# Shaping a nanobody against the UPF0102 protein DD412_04660

An arginine on one of the target's helices lies in the middle of this binding site, with a tryptophan beside it and leucines further along. The target is the UPF0102 protein DD412_04660 from Alphaproteobacteria, possibly a single domain of it, and the binder is a 120-residue nanobody. All structures and binding outcomes here come from computation, and none has been measured.

Target sequence: MAISNLKTKQKYEQKGRFAERWAALFLQLKGYKILKRRYQNPLGEIDLILQKGRSIIFCEVKARRSLKTGLEAFSPHQQRRITNGARHFQTRHPAFQSYDYRFDYLIVYGWRCHHLKNAWQ

Starting nanobody: QVQLVETGGGLVQAGGSLRLSCAASGNISSIDIMGWFRQAPGKQRELVAAINSDRITAYADSVKGRFTISRDNTKGSVYLQMNSLKPEDTAVYYCAADDAGAEVLEWLYWGRGTQVTVSS

Co-folded model of the target and the binder:
């Protein structure tokens, strides 16, 4: 019984690790170019920084059991940290200074993705 | 260390079919996700199809319904069946694979590419 429960937990954790990889794949298939992964800045890290056309997209990825729980997982604190990290990125990358900046949310549940464009400002 | 070699490219008329193969050699147990990219002249390389070790597939919208990716995990081979080909499918096609140990997707291994030309 206990060994069975541990194997089930390990399977969910392994799937959670691969969920972020699947998110990146999903975005590449939709034509986004991945500029940075796990971008480190003084306030933490941004999961993905993407480009599509003349837009730079800062994307938070959440792996959850369902779409509903993913939508409920918004954090204003994390959103503010990512917004500040985007400013850090902008100062370090003057070639993108004239681009439009956008903040997106990507929810991974199972092998599906739900992409919320312009999810916060 | 993993080597990827693509075969099956060529010239085909619009509406035709081609089957690409990618043979992996070396430490193939280090691979989870394999995929096909393509690059047309003057364009950026784009991912068109991918498959993981559980055989879960995903496709770009431009090829969905026409292309099918499949995989032989024992041999480490991946295949791309391309049907209903169009001139805009003309590109160099690259096989690529990730490193299964990485926390984020990174296409670490690349083949040299195979040319697909679709004439009208």
């Amino acid at each position: 019984m206990a060994i069975s429960n541990l194997k089930t937990k390990q399977k969910y954790e392994q799937k959670g690790r691969f969920a972020e990889r699947w998110a990146a794949l999903f975005l590449q298939l939709k034509g986004y170019k991945i500029l940075k992964r796990r971008y480190q800045n003084p306030l933490g890290e941004i999961d993905l920084i993407l480009q599509k056309g003349r837009s730079i997209i800062f994307c938070e990825v959440k792996a959850r059991r369902s779409l509903k729980t993913g939508l409920e997982a918004f954090s204003p604190h994390q959103q503010r940290r990512i917004t500040n990290g985007a400013r850090h990125f902008q100062t370090r990358h003057p070639a993108f200074q004239s681009y439009d900046y956008r903040f997106d949310y990507l929810i991974v549940y199972g092998w599906r993705c739900h992409h919320l464009k312009n999810a916060w400002q | 260390q993993v080597q990827l070699v693509e075969t099956g490219g060529g010239l085909v008329q619009a509406g035709g079919s081609l089957r690409l193969s990618c043979a992996a050699s070396g430490n193939i147990s280090s691979i989870d996700i394999m995929g096909w990219f393509r690059q047309a002249p003057g364009k950026q390389r784009e991912l068109v199809a991918a498959i993981n070790s559980d055989r879960i597939t995903a496709y770009a919208d431009s090829v969905k319904g026409r292309f099918t990716i499949s995989r032989d995990n024992t041999k480490g081979s991946v295949y791309l069946q391309m049907n209903s080909l169009k001139p805009e499918d003309t590109a160099v096609y690259y096989c690529a694979a990730d490193d299964a140990g990485a926390e984020v997707l990174e296409w670490l291994y690349w083949g040299r590419g195979t040319q697909v030309t679709v004439s009208s």

Residues are numbered sequentially along each chain, without an antibody numbering scheme. The central arginine is the target's Arg21, which starts out in salt bridges with the binder's Asp32 and Asp98. Nearby, the binder's CDR2 loop rests on target Trp22, while CDR3 reaches across Leu25 to Arg37 and Arg38. Each round makes one or more substitutions in the incumbent, the best design so far, and is judged against it.

## Round 1: N52V

Binder Asn52, in CDR2, only grazes the target's Trp22 and Trp111. With valine in its place, predicted affinity rises sharply, and N52V is carried forward.

Val52 packs against both tryptophans, although binder Ala102 loses its backbone hydrogen bond to Arg21. A compact nonpolar side chain probably suits these aromatic rings better than an amide, which is costly to remove from water.

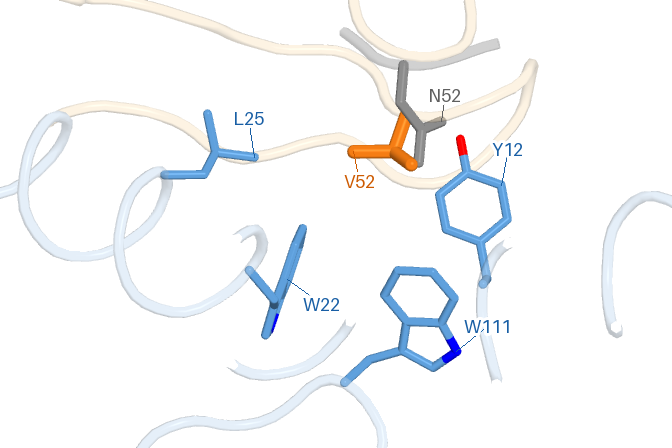
N52V beside target Tyr12, Trp22, Leu25 and Trp111, with the old side chain in gray, the new one in orange and target residues in blue. Throughout, dashed lines are the polar contacts of just the one model drawn; some don't hold up in repeat predictions, and the text doesn't count them.

## Round 2: D32Y, D99N, V104F

In the incumbent, Asp32 hydrogen-bonds to target Tyr12 and pairs with Arg21, the backbone of Asp99 also bonds to Arg21, and Val104 lies against Arg37 and Arg38. Predicted affinity falls steeply, so the incumbent stays.

Tyr32 merely brushes Phe18 and Trp111, Asn99 has no steady contact, and Phe104 keeps the valine's partners. The binder's Ala100 and Ala102 gain backbone bonds to Arg21, but Asp98 loses its salt bridge. Stripping charge from around Arg21 is a plausible cause, though no substitution is tested alone.

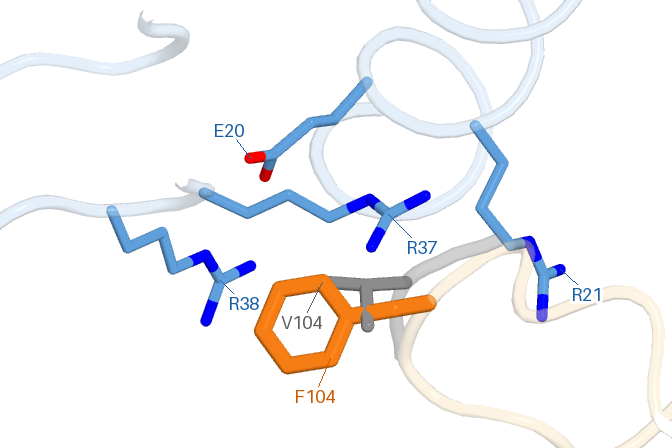
V104F with target Glu20, Arg21, Arg37 and Arg38.

## Round 3: A102N, E103D

Binder Ala102 lightly touches target Arg17 and Arg21, and Glu103 forms a salt bridge with Arg38. The pair of substitutions makes predicted affinity fall and is dropped.

Asn102 gains a backbone hydrogen bond to Arg21, but Asp103 only skims the nearby arginines. Aspartate has the same charge as glutamate and is one carbon shorter, so it may lack the reach for Arg38.

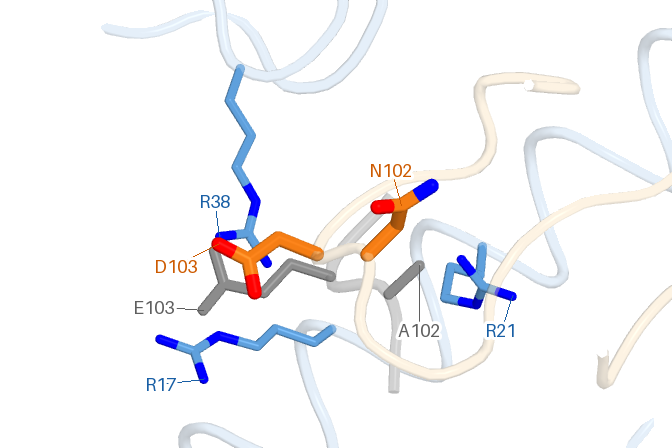
E103D and A102N near target Arg17, Arg21 and Arg38.

## Round 4: D32Y, I33L, D98G

The binder's Asp32 and Asp98 both form salt bridges to target Arg21, with Asp32 also bonding to Tyr12, while Ile33 just reaches Arg21. Predicted affinity falls a long way, and the incumbent stands.

The variant has no reliable modelled pose, so its contacts cannot be read. As in round 2, losing the carboxylates around Arg21 is a reasonable suspect.

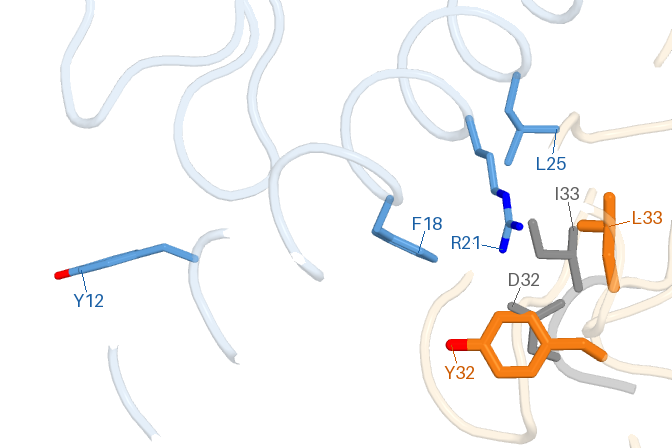
D32Y and I33L among target Tyr12, Phe18, Arg21 and Leu25.

## Round 5: A100L

Ala100, in the binder's CDR3, makes only glancing contact with target Arg17 and Arg21. Leucine here brings a fall in predicted affinity and is not kept.

Leu100 does little more than brush Lys11 and Arg21, while binder Val52 loses its packing on both tryptophans. The added bulk may shift the nanobody without finding a nonpolar partner in return.

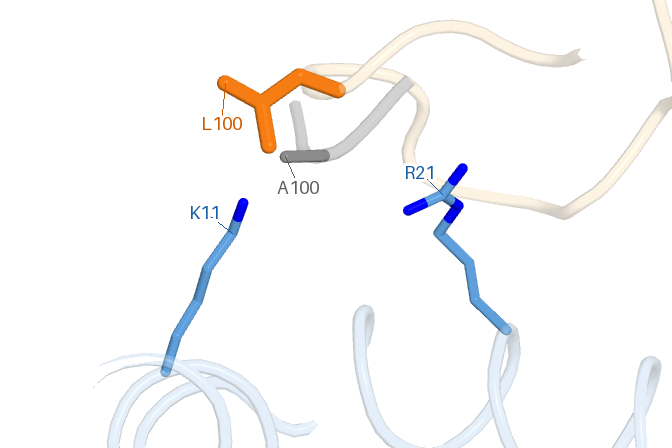
A100L near target Lys11 and Arg21.

## Round 6: I33A, A100P

Binder Ile33 and Ala100 both sit at the edge of target Arg21, with Ala100 also near Arg17. The result is a large fall in predicted affinity, leaving the incumbent in place.

No trustworthy pose emerges, and the faint original contacts do not explain the loss. Trimming Ile33 or constraining the backbone with proline might alter the loops' shapes.

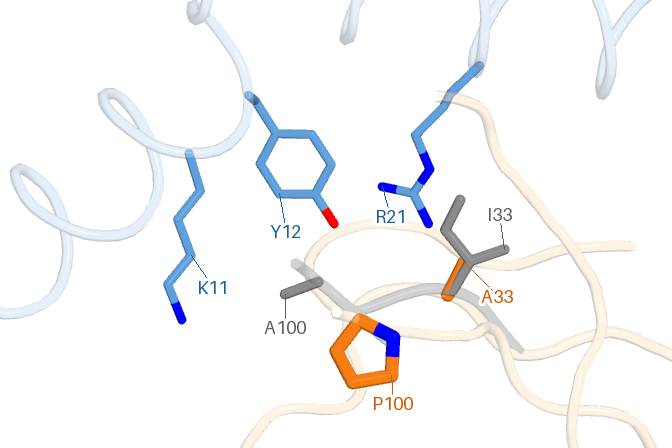
A100P and I33A, laid onto the earlier design's pose, with target Lys11, Tyr12 and Arg21.

## Round 7: D32N, A100G, G101I

Binder Asp32 holds target Tyr12 and Arg21, whereas Ala100 grazes Arg17 and Arg21 and Gly101 grazes Arg17. Predicted affinity again falls heavily, and the variant is discarded.

Asn32 and Gly100 hardly meet Arg21, Ile101 finds no steady partner, and binder Asp99 loses its backbone bond to Arg21. Asparagine resembles aspartate in shape, which suggests that the charge matters, although the CDR3 changes could also be responsible.

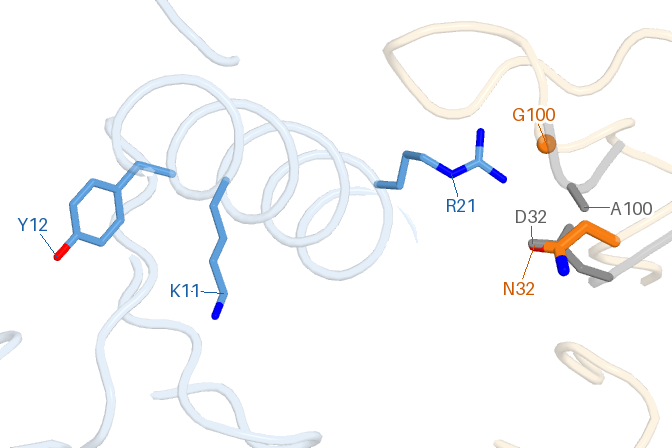
D32N and A100G with target Lys11, Tyr12 and Arg21.

## Round 8: I56K

Ile56, in the binder's CDR2, packs against target Trp22 and Trp111. Predicted affinity rises with lysine, and this design becomes the incumbent.

Lys56 packs against the same rings, so the contacts alone do not explain the gain. Its long carbon chain can lie along a tryptophan while the charged tip stays in water or interacts favorably with the ring face.

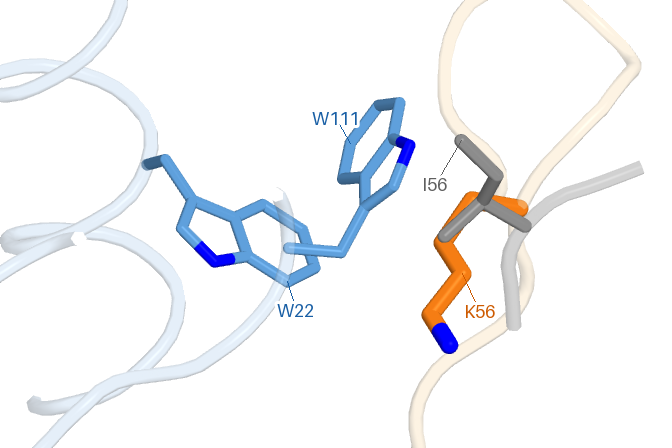
I56K against target Trp22 and Trp111.

## Round 9: R55G, K56G

Binder Arg55 brushes target Trp111, and Lys56 rests on both Trp22 and Trp111. When both become glycine, predicted affinity falls sharply, and the incumbent is retained.

The complex cannot be modelled with confidence. Adjacent glycines remove the side chains that faced the tryptophans and probably loosen CDR2 as well.

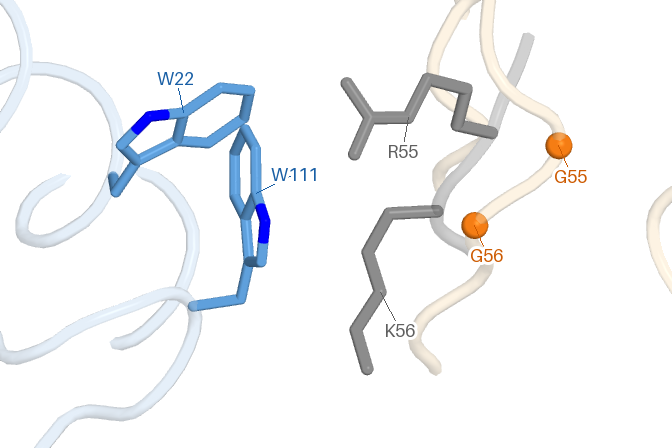
K56G and R55G beside target Trp22 and Trp111.

## Round 10: A102S

Binder Ala102 now has just a light contact with target Arg21. Serine leaves predicted affinity about level, so the incumbent is unchanged.

Ser102 touches Arg21 just as lightly. In this setting, the added hydroxyl seems to be tolerated without contributing anything.

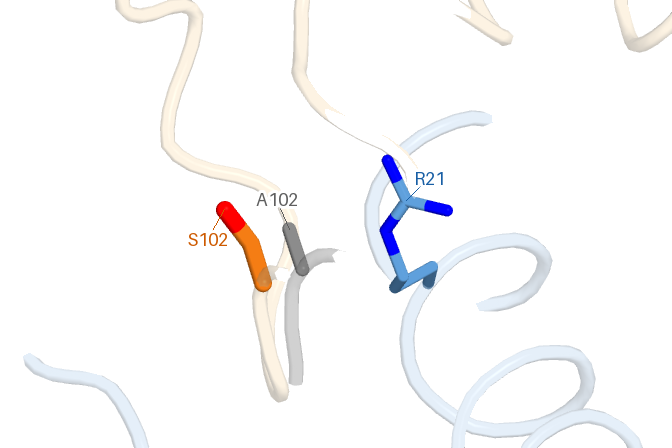
A102S next to target Arg21.

## Round 11: A102S, L105F

Alongside Ala102's light touch on target Arg21, binder Leu105 packs against Arg21, Ala24 and Leu25 and makes a backbone hydrogen bond to Arg37. Predicted affinity falls, and neither substitution is kept.

Phe105 retains Arg21 and Leu25 but loses Ala24 and the bond to Arg37. The binder's Asp98 salt bridge, Leu47 packing on Leu25 and Glu103 packing on Arg17 also go, while Ser102 gains a backbone bond to Arg21 and Glu103 and Glu106 gain bridges to Arg37. Since A102S alone was neutral, the likely problem is a ring that fits the helix less well than leucine.

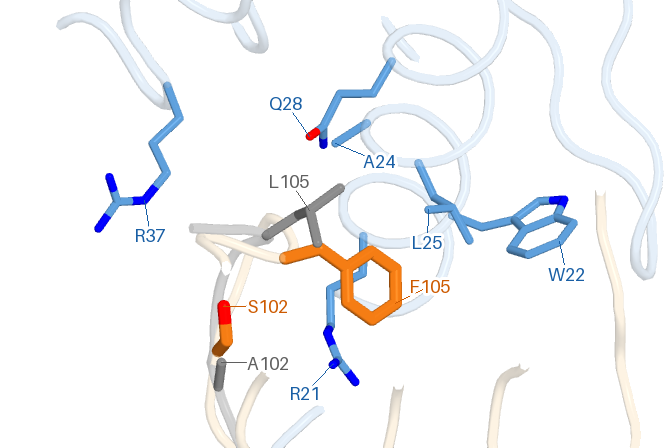
L105F and A102S with target Arg21, Trp22, Ala24, Leu25, Gln28 and Arg37.

## Round 12: A50W

The small methyl group of binder Ala50 sits against target Leu25. Tryptophan causes a steep fall in predicted affinity and is rejected.

No dependable pose is found. The surfaces already meet at an alanine, so there is probably no room for so large a ring.

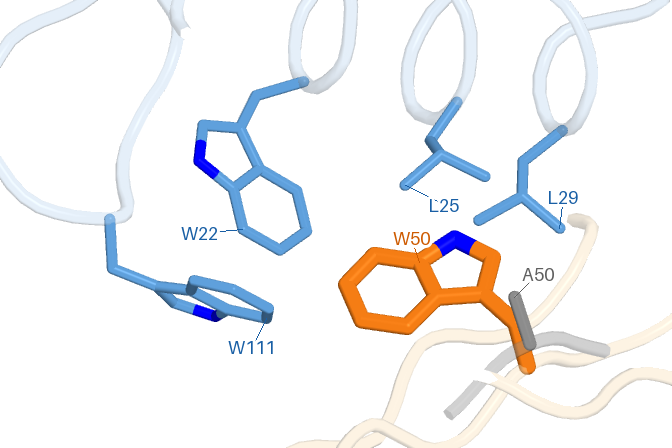
A50W among target Trp22, Leu25, Leu29 and Trp111.

## Round 13: A50Y, E103Q

Binder Ala50 contacts target Leu25, while Glu103 now lies along Arg17 and forms salt bridges with Arg17 and Arg38. Predicted affinity falls far below that of the incumbent, which stays.

Tyr50 reaches Leu25 and Leu29, and binder Ile33 gains Leu25, but binder Leu47 loses Leu25 and Val52 loses Trp111. Gln103 only skims Arg21. Crowding at position 50 and lost charge at 103 may both contribute.

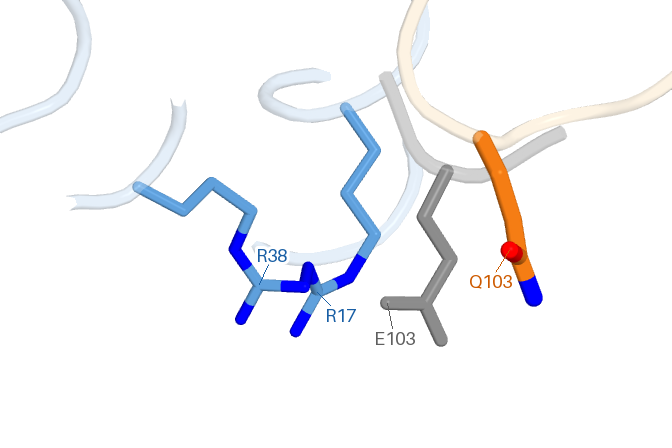
E103Q with target Arg17 and Arg38.

## Round 14: A50L, E103N, W107E

The binder's Ala50 and Trp107 both pack on target Leu25, Trp107 also hydrogen-bonds to Gln28, and Glu103 pairs with Arg17 and Arg38. A large fall in predicted affinity follows, and the incumbent holds.

Without a credible pose, the blame cannot be divided. The variant adds bulk at 50, removes charge at 103 and puts a carboxylate where a ring covered a leucine, any of which could hurt.

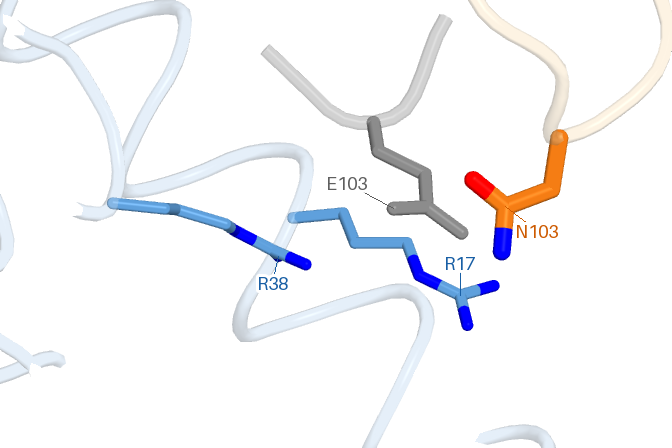
E103N, laid onto the earlier design's pose, near target Arg17 and Arg38.

## Round 15: V52D, L105Y

Binder Val52 rests on target Trp22 and Trp111, and Leu105 contacts Arg21, Ala24 and Leu25 while its backbone bonds to Arg37. Predicted affinity falls markedly, and the variant is set aside.

Its pose is too uncertain to interpret. A charge against the tryptophans would reverse the chemistry favored in round 1, and tyrosine may share phenylalanine's apparent poor fit at 105.

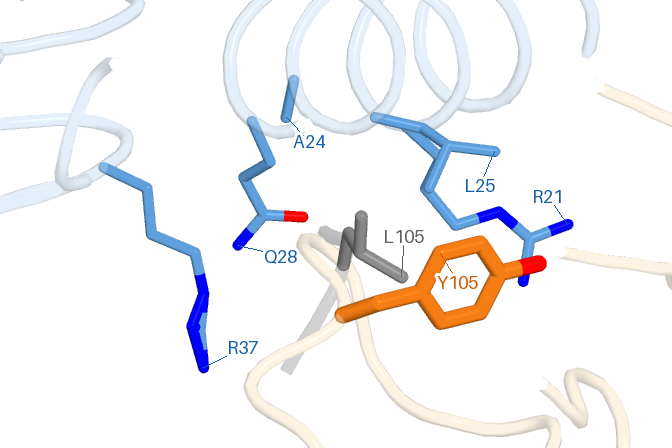
L105Y with target Arg21, Ala24, Leu25, Gln28 and Arg37.

## Round 16: A102S, V104W, E106Q

In CDR3, Ala102 grazes target Arg21, Val104 packs against Arg37 and Arg38, and Glu106 grazes Arg37. Predicted affinity rises, and all three substitutions join the incumbent.

Trp104 spreads across Glu20, Arg37, Arg38, Asp47, Leu48 and Val61 of the target, with backbone hydrogen bonds involving Glu20 and Arg37. Ser102 bonds to Arg21 through backbone and side chain, Gln106 remains peripheral, and binder Leu47 loses Leu25. The tryptophan plausibly fills space that valine left empty, but it is never tested alone, so the gain belongs to the set.

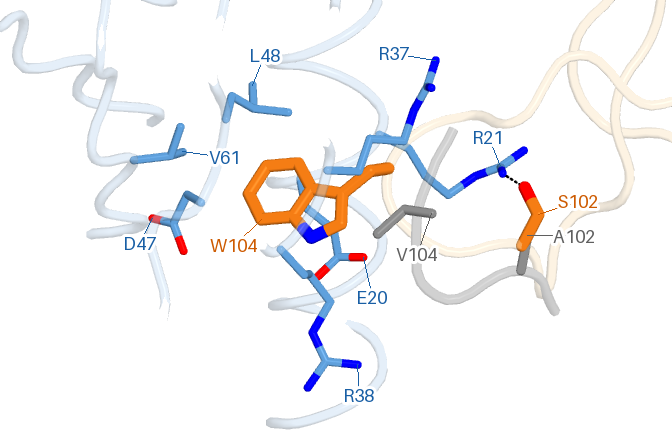
V104W and A102S with target Glu20, Arg21, Arg37, Arg38, Asp47, Leu48 and Val61.

## Round 17: D54G

Asp54, in the binder's CDR2, has no steady contact with the target. Predicted affinity holds about steady with glycine, and the incumbent keeps its aspartate.

Gly54 makes no lasting contact either, consistent with a position outside the interface.

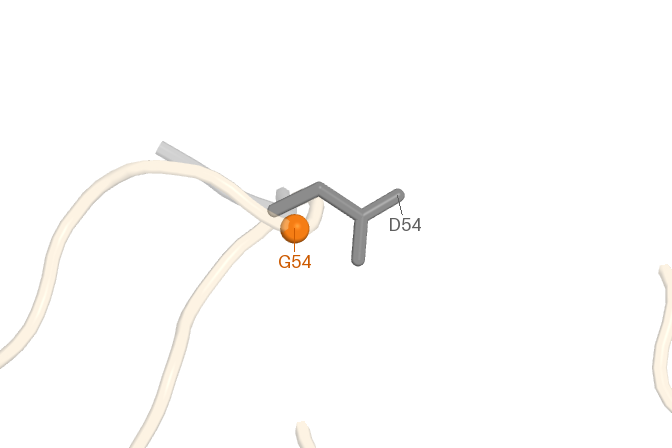
D54G, with no target residue close enough to be drawn.

## Round 18: R55Y, L108P

Binder Arg55 lightly touches target Trp111, and Leu108 has no steady partner. Together the substitutions make predicted affinity rise, and both are kept.

Tyr55 still only brushes Trp111, and Pro108 stays off the target. Elsewhere, binder Ile33 now packs on Arg21 and Leu47 regains Leu25, while Ser102 loses its backbone bond to Arg21. The substituted residues' own contacts do not explain the gain. Proline may steady CDR3, or removing an arginine may ease repulsion from a basic target.

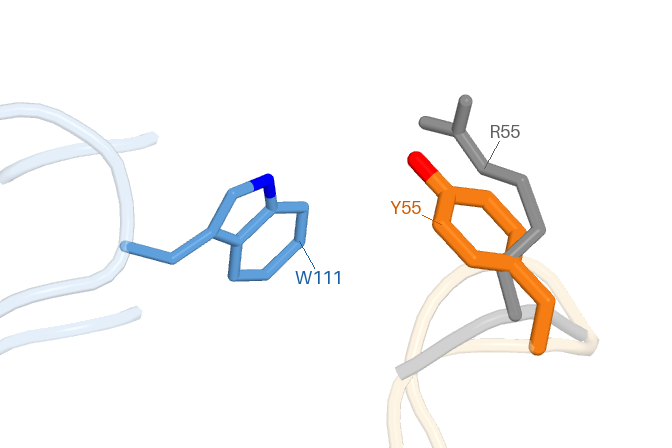
R55Y beside target Trp111.

## The resulting design

The best design overall comes from round 18 and carries N52V, R55Y, I56K, A102S, V104W, E106Q and L108P. Its predicted affinity is far above the starting design's, and its interface is modelled with confidence.

Final nanobody: QVQLVETGGGLVQAGGSLRLSCAASGNISSIDIMGWFRQAPGKQRELVAAIVSDYKTAYADSVKGRFTISRDNTKGSVYLQMNSLKPEDTAVYYCAADDAGSEWLQWPYWGRGTQVTVSS

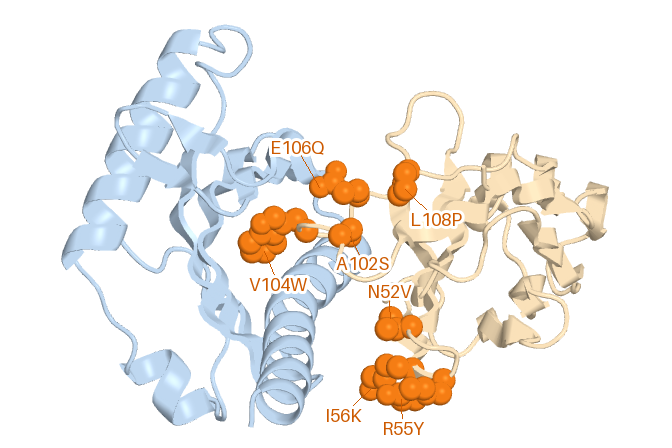
The whole final complex, with the target in pale blue, the binder in pale orange and side chains that differ from the start as orange spheres.

## What this target wants from a binder

The predictions favor acidic partners for the target's basic residues: binder Asp32 and Asp98 for Arg21, and the longer Glu103 for Arg17 and Arg38. Every variant that replaced one of these fared worse, though always alongside other substitutions. Binder Asp61 also pairs with Lys30, but was never varied.

Against target Trp22 and Trp111, the predictions favor a compact nonpolar valine at binder position 52 and a long lysine at 56. Around target Leu25, they favor keeping a small Ala50 and an aliphatic Leu105, supported by Leu47 and Trp107. Position 104 has room for tryptophan, which reaches target Leu48 and Val61 in the best design, while 54 tolerates glycine and 102 accepts alanine or serine.

The predictions argue against bulk at binder position 50, aromatic rings at 105, leucine at 100, paired glycines at 55 and 56, and removing the carboxylates that face the target's arginines.